# A Minibinder at the Helical Surface of an ArsR Family Regulator

A leucine on a target helix lay where the binder's first and fourth helices converged. It belonged to an ArsR family transcriptional regulator from Spirochaetota, paired here with a 63-residue minibinder. Every structure and every effect on binding was computed rather than measured.

Target sequence: MNQATCCPDSLIESYAERLKVCGHPVRLKILCLIEKENACVSELWQCLQQSQPVISQHLAVLKNKGIVSSAVDGNRRIYSISDDFVKAIIKSFPHQV

Starting binder: QSYREAFRFVLRYYARSKRERLKRAFARLGLNVSDLEDPEEIVETAMSRLSTRELVEAIGEVA

Backbone model:
């Protein structure tokens, strides 16, 4: 069925851009921790054994592309996946990522 | 699932526009489709053989 799903190029490019940003291994791990464990920023550093600047840079990329959002909860910054397409993808991953 | 249809759209687009890059990304993941020329066959083979995570990584490499 070659033409049954003619999607506008702009929509395809939007999907592709989101998938490009998510396709980085560290960013995929961040997304899993955020969605499945409600991890705060300091927990991301510890679980991923990455420095604060590295994790902050990945979070900035995800936030700038609208994939995640953050809120302050006391002394902590909490991230969540705000993009429904990306959230559905991450929810499909095995629990023991 | 609805996100898998989005994967088909994106993969179909790249199977037509960046075919050799897409095949190389698949090969890096252990999927060899070098003898396939039909974009639909390439896409459906990848969808059936690669996990969701692998599809995201392949698209991320090509995009």
């Amino acid at each position: 069925m070659n033409q049954a799903t003619c999607c506008p190029d702009s929509l395809i490019e939007s999907y592709a851009e989101r998938l490009k940003v998510c396709g980085h291994p560290v960013r995929l791990k961040i997304l899993c921790l955020i969605e499945k464990e409600n991890a705060c920023v300091s927990e991301l550093w510890q679980c991923l054994q990455q420095s604060q600047p590295v994790i902050s840079q990945h979070l900035a990329v995800l936030k700038n592309k609208g994939i995640v959002s953050s809120a302050v909860d006391g002394n902590r910054r909490i991230y969540s996946i705000s993009d429904d397409f990306v959230k559905a993808i991450i929810k499909s991953f095995p629990h023991q990522v | 699932q609805s996100y898998r249809e989005a994967f088909r759209f994106v993969l179909r687009y790249y199977a037509r526009s960046k075919r050799e890059r897409l095949k190389r990304a698949f090969a890096r993941l252990g999927l060899n489709v070098s003898d396939l020329e039909d974009p639909e066959e390439i896409v459906e083979t990848a969808m059936s053989r690669l996990s969701t995570r692998e599809l995201v990584e392949a698209i991320g490499e090509v995009a």

That leucine, target L19, initially touched binder F7 and I59. Each design below made one binder mutation in the incumbent, the best design up to that point.

## 1. G60→Q

Binder G60, in helix 4, only grazed target L19 and K20. Predicted affinity with G60→Q was compromised, and glycine stayed. The variant could not be placed confidently on the target, perhaps because the helix lay too close to admit a glutamine side chain.

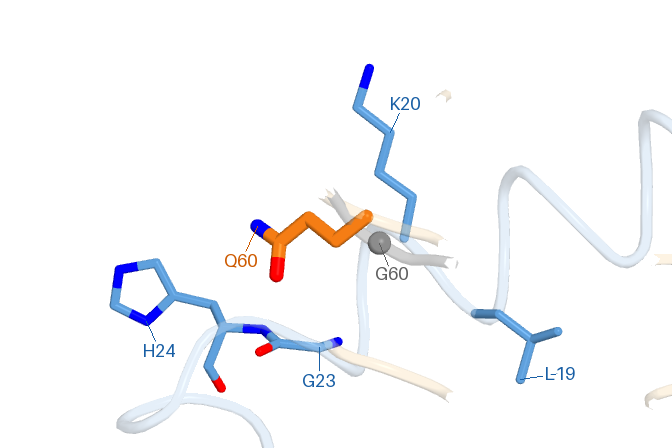
G60→Q is shown with the old residue in gray, the new one in orange, and target L19, K20, G23 and H24 in blue. Here and below, any dashes link polar atoms that lie close in one sampled model; the discussion ignores those that don't recur across predictions.

## 2. R12→W

Binder R12, in helix 1, had no consistent contact with the target. The R12→W variant brought no predicted gain or loss and was set aside. Tryptophan found no lasting partner either, so its large ring apparently added nothing to the interface.

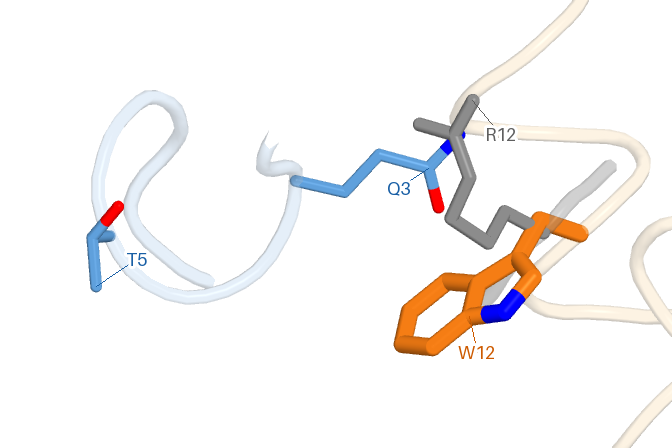
R12→W is shown with target Q3 and T5.

## 3. Y3→M

Binder Y3, in helix 1, rested against target F85, A88, I89 and S92 and formed a hydrogen bond with that serine. The binder with Y3→M matched the incumbent in predicted binding, and tyrosine was retained.

Methionine still reached target F85, I89 and S92 but gave up A88 and the hydrogen bond. Nonpolar coverage of this patch therefore seemed to matter more than the hydroxyl group.

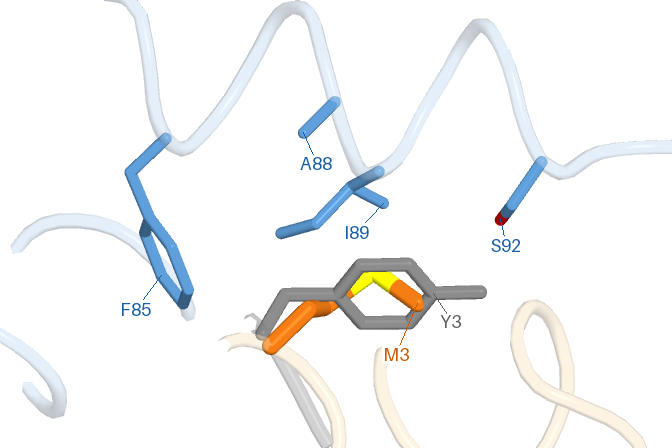
Y3→M appears with target F85, A88, I89 and S92.

## 4. V56→F

Binder V56, in helix 4, sat against target C22. Modeling suggested that V56→F loosened binding relative to the incumbent, so valine remained. No reliable arrangement of the complex emerged. Since both side chains are hydrophobic, the likely difficulty was fitting a phenyl ring into a space suited to valine.

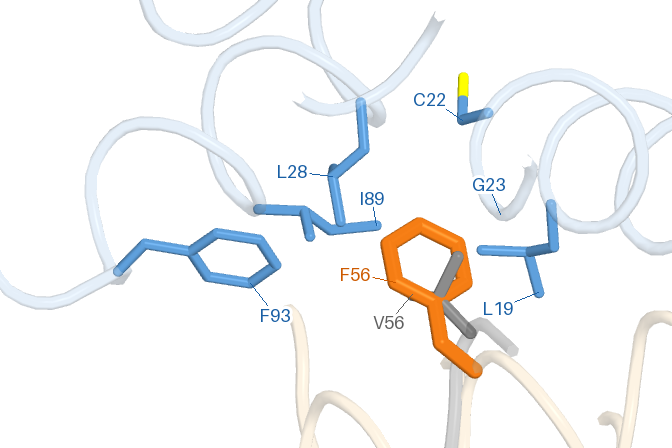
V56→F is drawn with target L19, C22, G23, L28, I89 and F93.

## 5. R16→Q

Binder R16, in helix 1, made no sustained contact across the interface. R16→Q was expected to leave affinity intact and was not carried forward. Glutamine was equally unengaged, suggesting that the positive charge here contributed little to recognition.

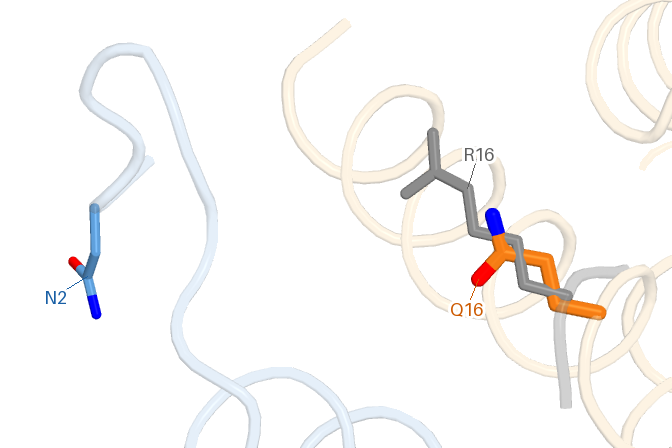
R16→Q is shown with target N2.

## 6. E57→L

Binder E57, in helix 4, leaned on target L28. With E57→L, predicted binding came out far stronger, and this design became the incumbent.

Leucine kept the contact with target L28 and added P25. Both partners offer hydrocarbon surfaces, which cannot compensate a carboxylate for the water it loses on burial. Leucine probably removed that cost while extending the hydrophobic packing.

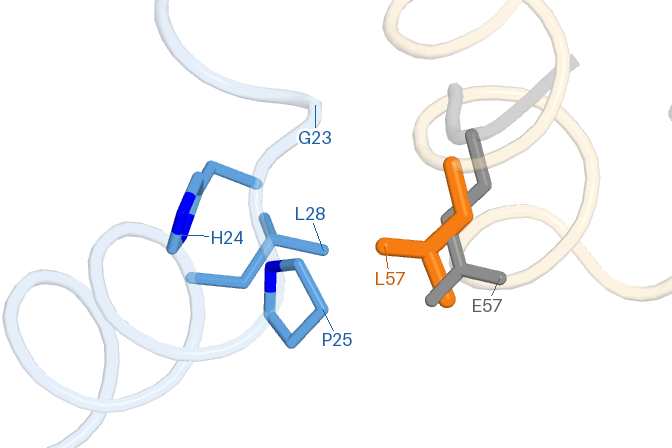
E57→L appears with target G23, H24, P25 and L28.

## 7. V56→W

In the new incumbent, binder V56 touched target L28 as well as C22. Predicted affinity with V56→W was severely compromised, and the mutation was discarded. As with phenylalanine, the binding geometry was uncertain. The larger ring incurred the larger penalty, consistent with limited room, although the two mutations were made in different incumbents.

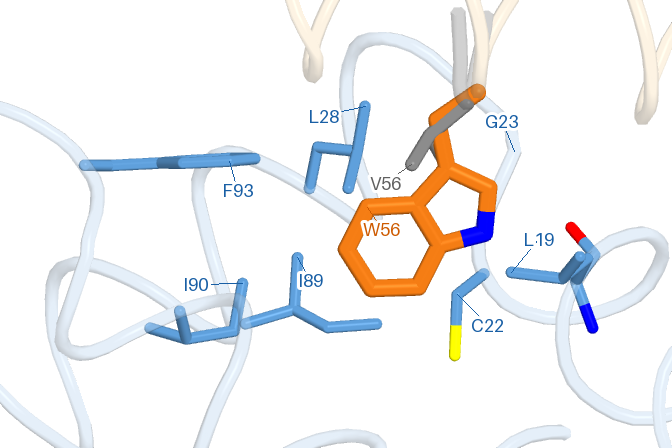
V56→W is drawn with target L19, C22, G23, L28, I89, I90 and F93.

## 8. Y3→P

Binder Y3 still covered target F85, A88, I89 and S92, with its hydrogen bond in place. The Y3→P variant was predicted to bind worse and was dropped.

Proline reached only target A88. Methionine had lost the hydrogen bond without penalty, so the reduced packing was the more plausible cause. Proline's constrained backbone may also have altered the start of the helix.

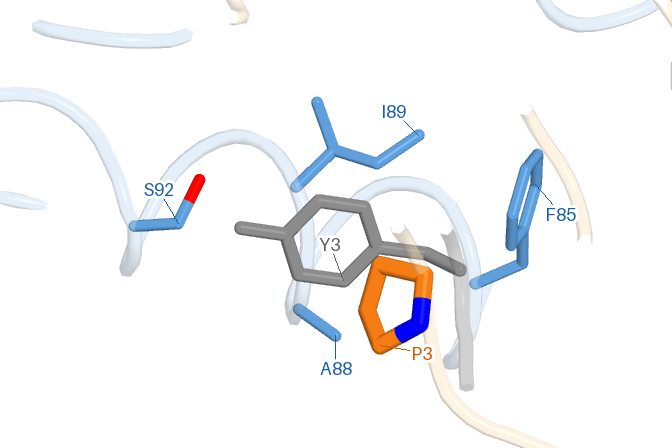
Y3→P is shown with target F85, A88, I89 and S92.

## 9. E5→L

Binder E5, in helix 1, lacked a regular partner on the target. The binder with E5→L equaled the incumbent in computed affinity and was not adopted. Leucine also stayed out of steady contact. The same exchange had helped at position 57, presumably because a nonpolar target surface lay within reach there.

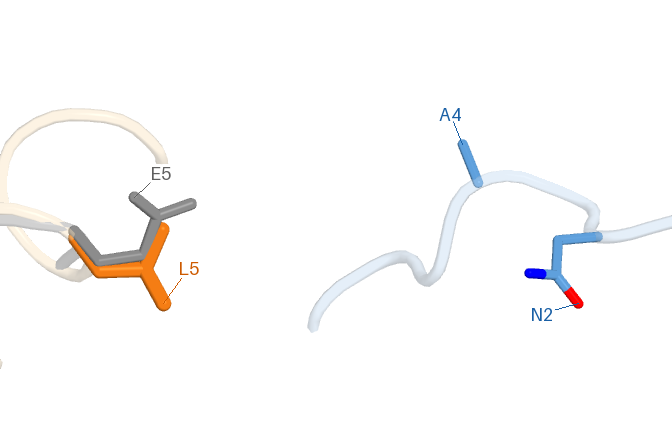
E5→L appears with target N2 and A4.

## 10. G60→E

Binder G60 lightly brushed target L19, K20 and G23. The calculation suggested that G60→E greatly loosened binding, and the incumbent stood.

No dependable bound orientation was found. Glutamate can pair with lysine, but the nearness of target K20 did not rescue it. Together with the glutamine result, this pointed to crowding, possibly aggravated by burying a charge.

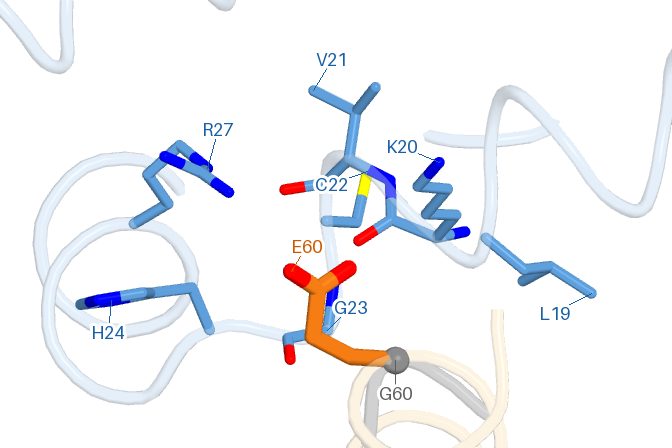
The G60→E variant is laid onto the earlier design's pose, with target residues including L19, K20, G23, H24 and R27.

## 11. F7→R

Binder F7, in helix 1, nestled among target L19, F85 and I89. F7→R was expected to lower affinity sharply and was rejected. The modeled complex was too uncertain for new contacts to be assigned. Arginine's charged tip was probably a poor match for this nonpolar cluster.

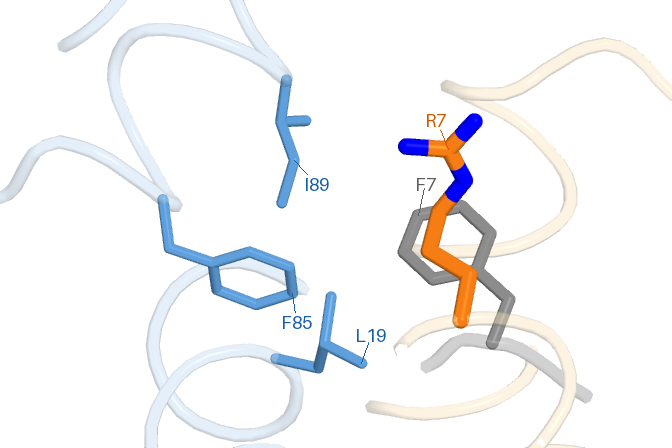
F7→R is drawn with target L19, F85 and I89.

## 12. F9→W

Binder F9, in helix 1, lay against target A4, C7 and I12. With F9→W, computed binding came out about equal to that of the incumbent, which was kept. Tryptophan held target C7 and I12 but lost A4. This site, partly formed by a target loop, appeared to accept a larger ring without rewarding it.

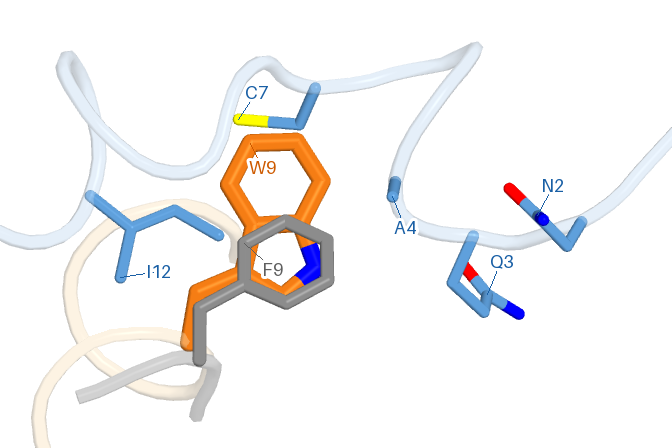
F9→W is shown with target N2, Q3, A4, C7 and I12.

## 13. G60→H

Binder G60 remained in glancing contact with target L19, K20 and G23. Predicted affinity with G60→H was heavily compromised, and glycine was again retained.

The binder's placement could not be resolved with confidence. An amide, an acid and an aromatic ring had now all fared worse than glycine, making added bulk the simplest shared explanation.

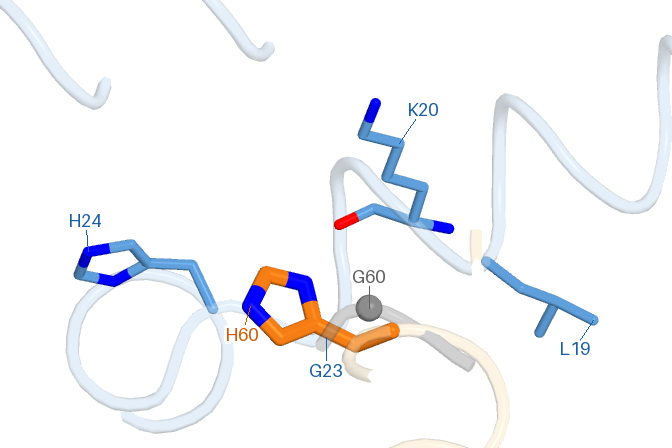
G60→H appears with target L19, K20, G23 and H24.

## 14. F7→D

The ring of binder F7 still met target L19, F85 and I89. The F7→D variant was predicted to bind far worse and was dropped. It too yielded no trustworthy model of the complex. With both signs of charge disfavored, the likely cost lay in removing a charged group from water while sacrificing hydrophobic contact.

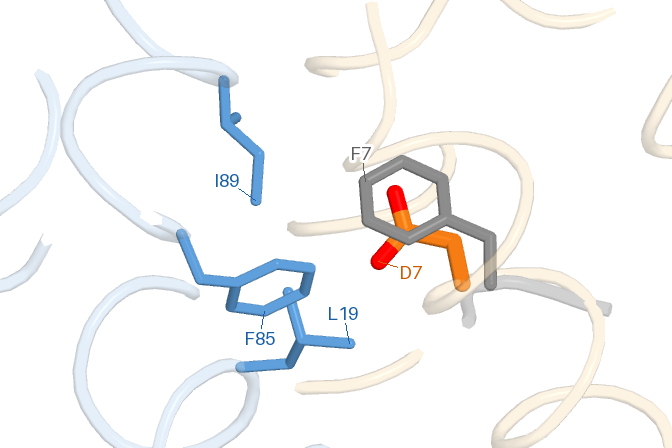
The F7→D variant is laid onto the earlier design's pose, with target L19, F85 and I89.

## 15. F7→I

Binder F7, spanning target L19, F85 and I89, was next exchanged for isoleucine. The binder with F7→I was predicted to outbind the incumbent and replaced it, carrying E57→L along.

Isoleucine touched only target L19. Elsewhere, binder V56 gained contact with target L19, while binder F9 lost target I12. These contacts alone did not explain the gain. A smaller side chain that remained hydrophobic may have let the helices settle more comfortably around the target leucine.

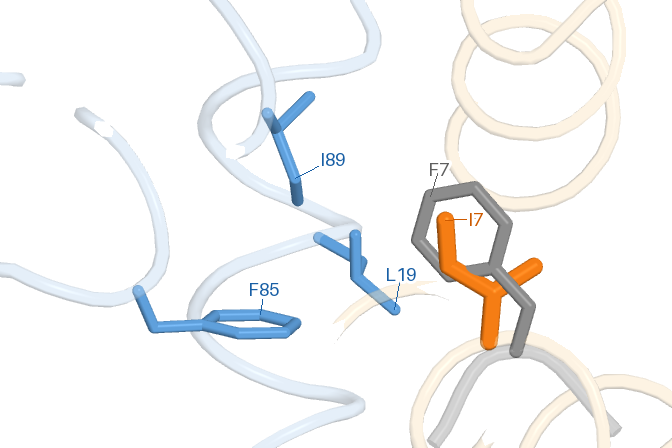
F7→I is drawn with target L19, F85 and I89.

## 16. Y13→K

Binder Y13, in helix 1, contacted target I12. The modeled complex suggested that Y13→K tightened binding relative to the incumbent, and the mutation was kept.

Lysine preserved the contact with target I12 and formed a salt bridge with target E13, while binder F9 regained target I12. Lysine probably suited these neighboring residues because it offered a hydrocarbon stem to the isoleucine and a positive tip to the glutamate.

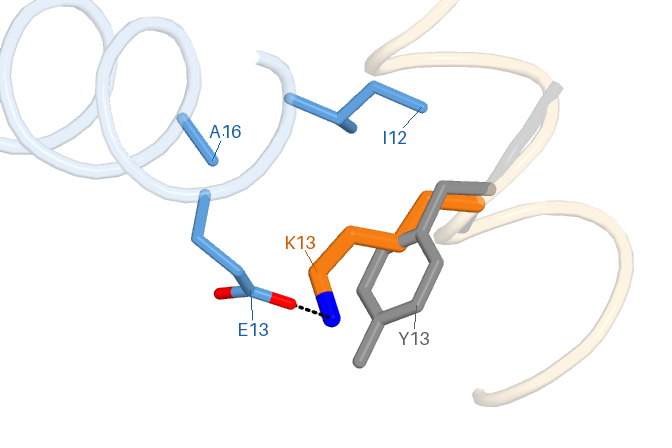
Y13→K is shown with target I12, E13 and A16.

## The resulting binder

The best design overall was design 16, which combined F7→I/Y13→K/E57→L. Its interface was modeled with confidence, and its predicted binding was far stronger than that of the starting binder.

Final binder: QSYREAIRFVLRKYARSKRERLKRAFARLGLNVSDLEDPEEIVETAMSRLSTRELVLAIGEVA

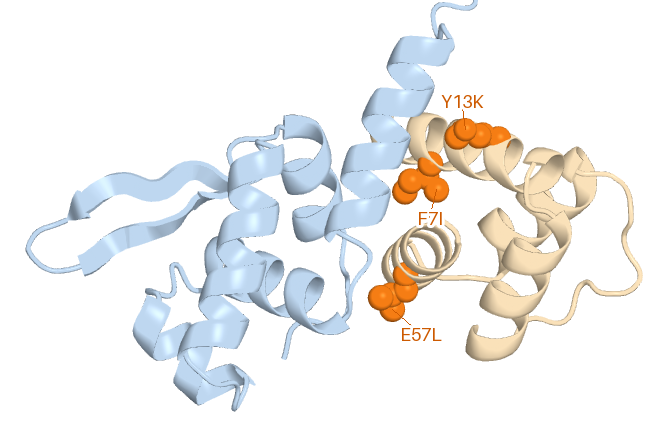
The whole final complex is shown with the target in pale blue, the binder in pale orange, and the side chains that differ from the start as orange spheres.

## What this target wants from a binder

The predictions favored a hydrophobic center of moderately sized side chains. Binder I7 and V10 from helix 1 joined V56 and I59 from helix 4 around target L19. Isoleucine was preferred to phenylalanine at position 7, and valine to either aromatic tried at 56. The largest gain came from leucine at 57, which in the final model lay against target H24, P25 and L28. Glycine was favored at 60, probably because it allowed a close approach.

Around this center, binder position 3 did best with a side chain long enough to cover target F85, I89 and S92, whether tyrosine or methionine. Position 9 accepted phenylalanine or tryptophan against target C7 and I12, and position 13 favored a lysine able to pair with target E13. Binder A6, T52, R53 and A63 also made contact but, like V10 and I59, were never varied.

The predictions argued against charge at binder position 7, proline at 3, large rings at 56 and added bulk at 60. The mutations tried at 5, 12 and 16, which had no stable target partners, offered no expected benefit.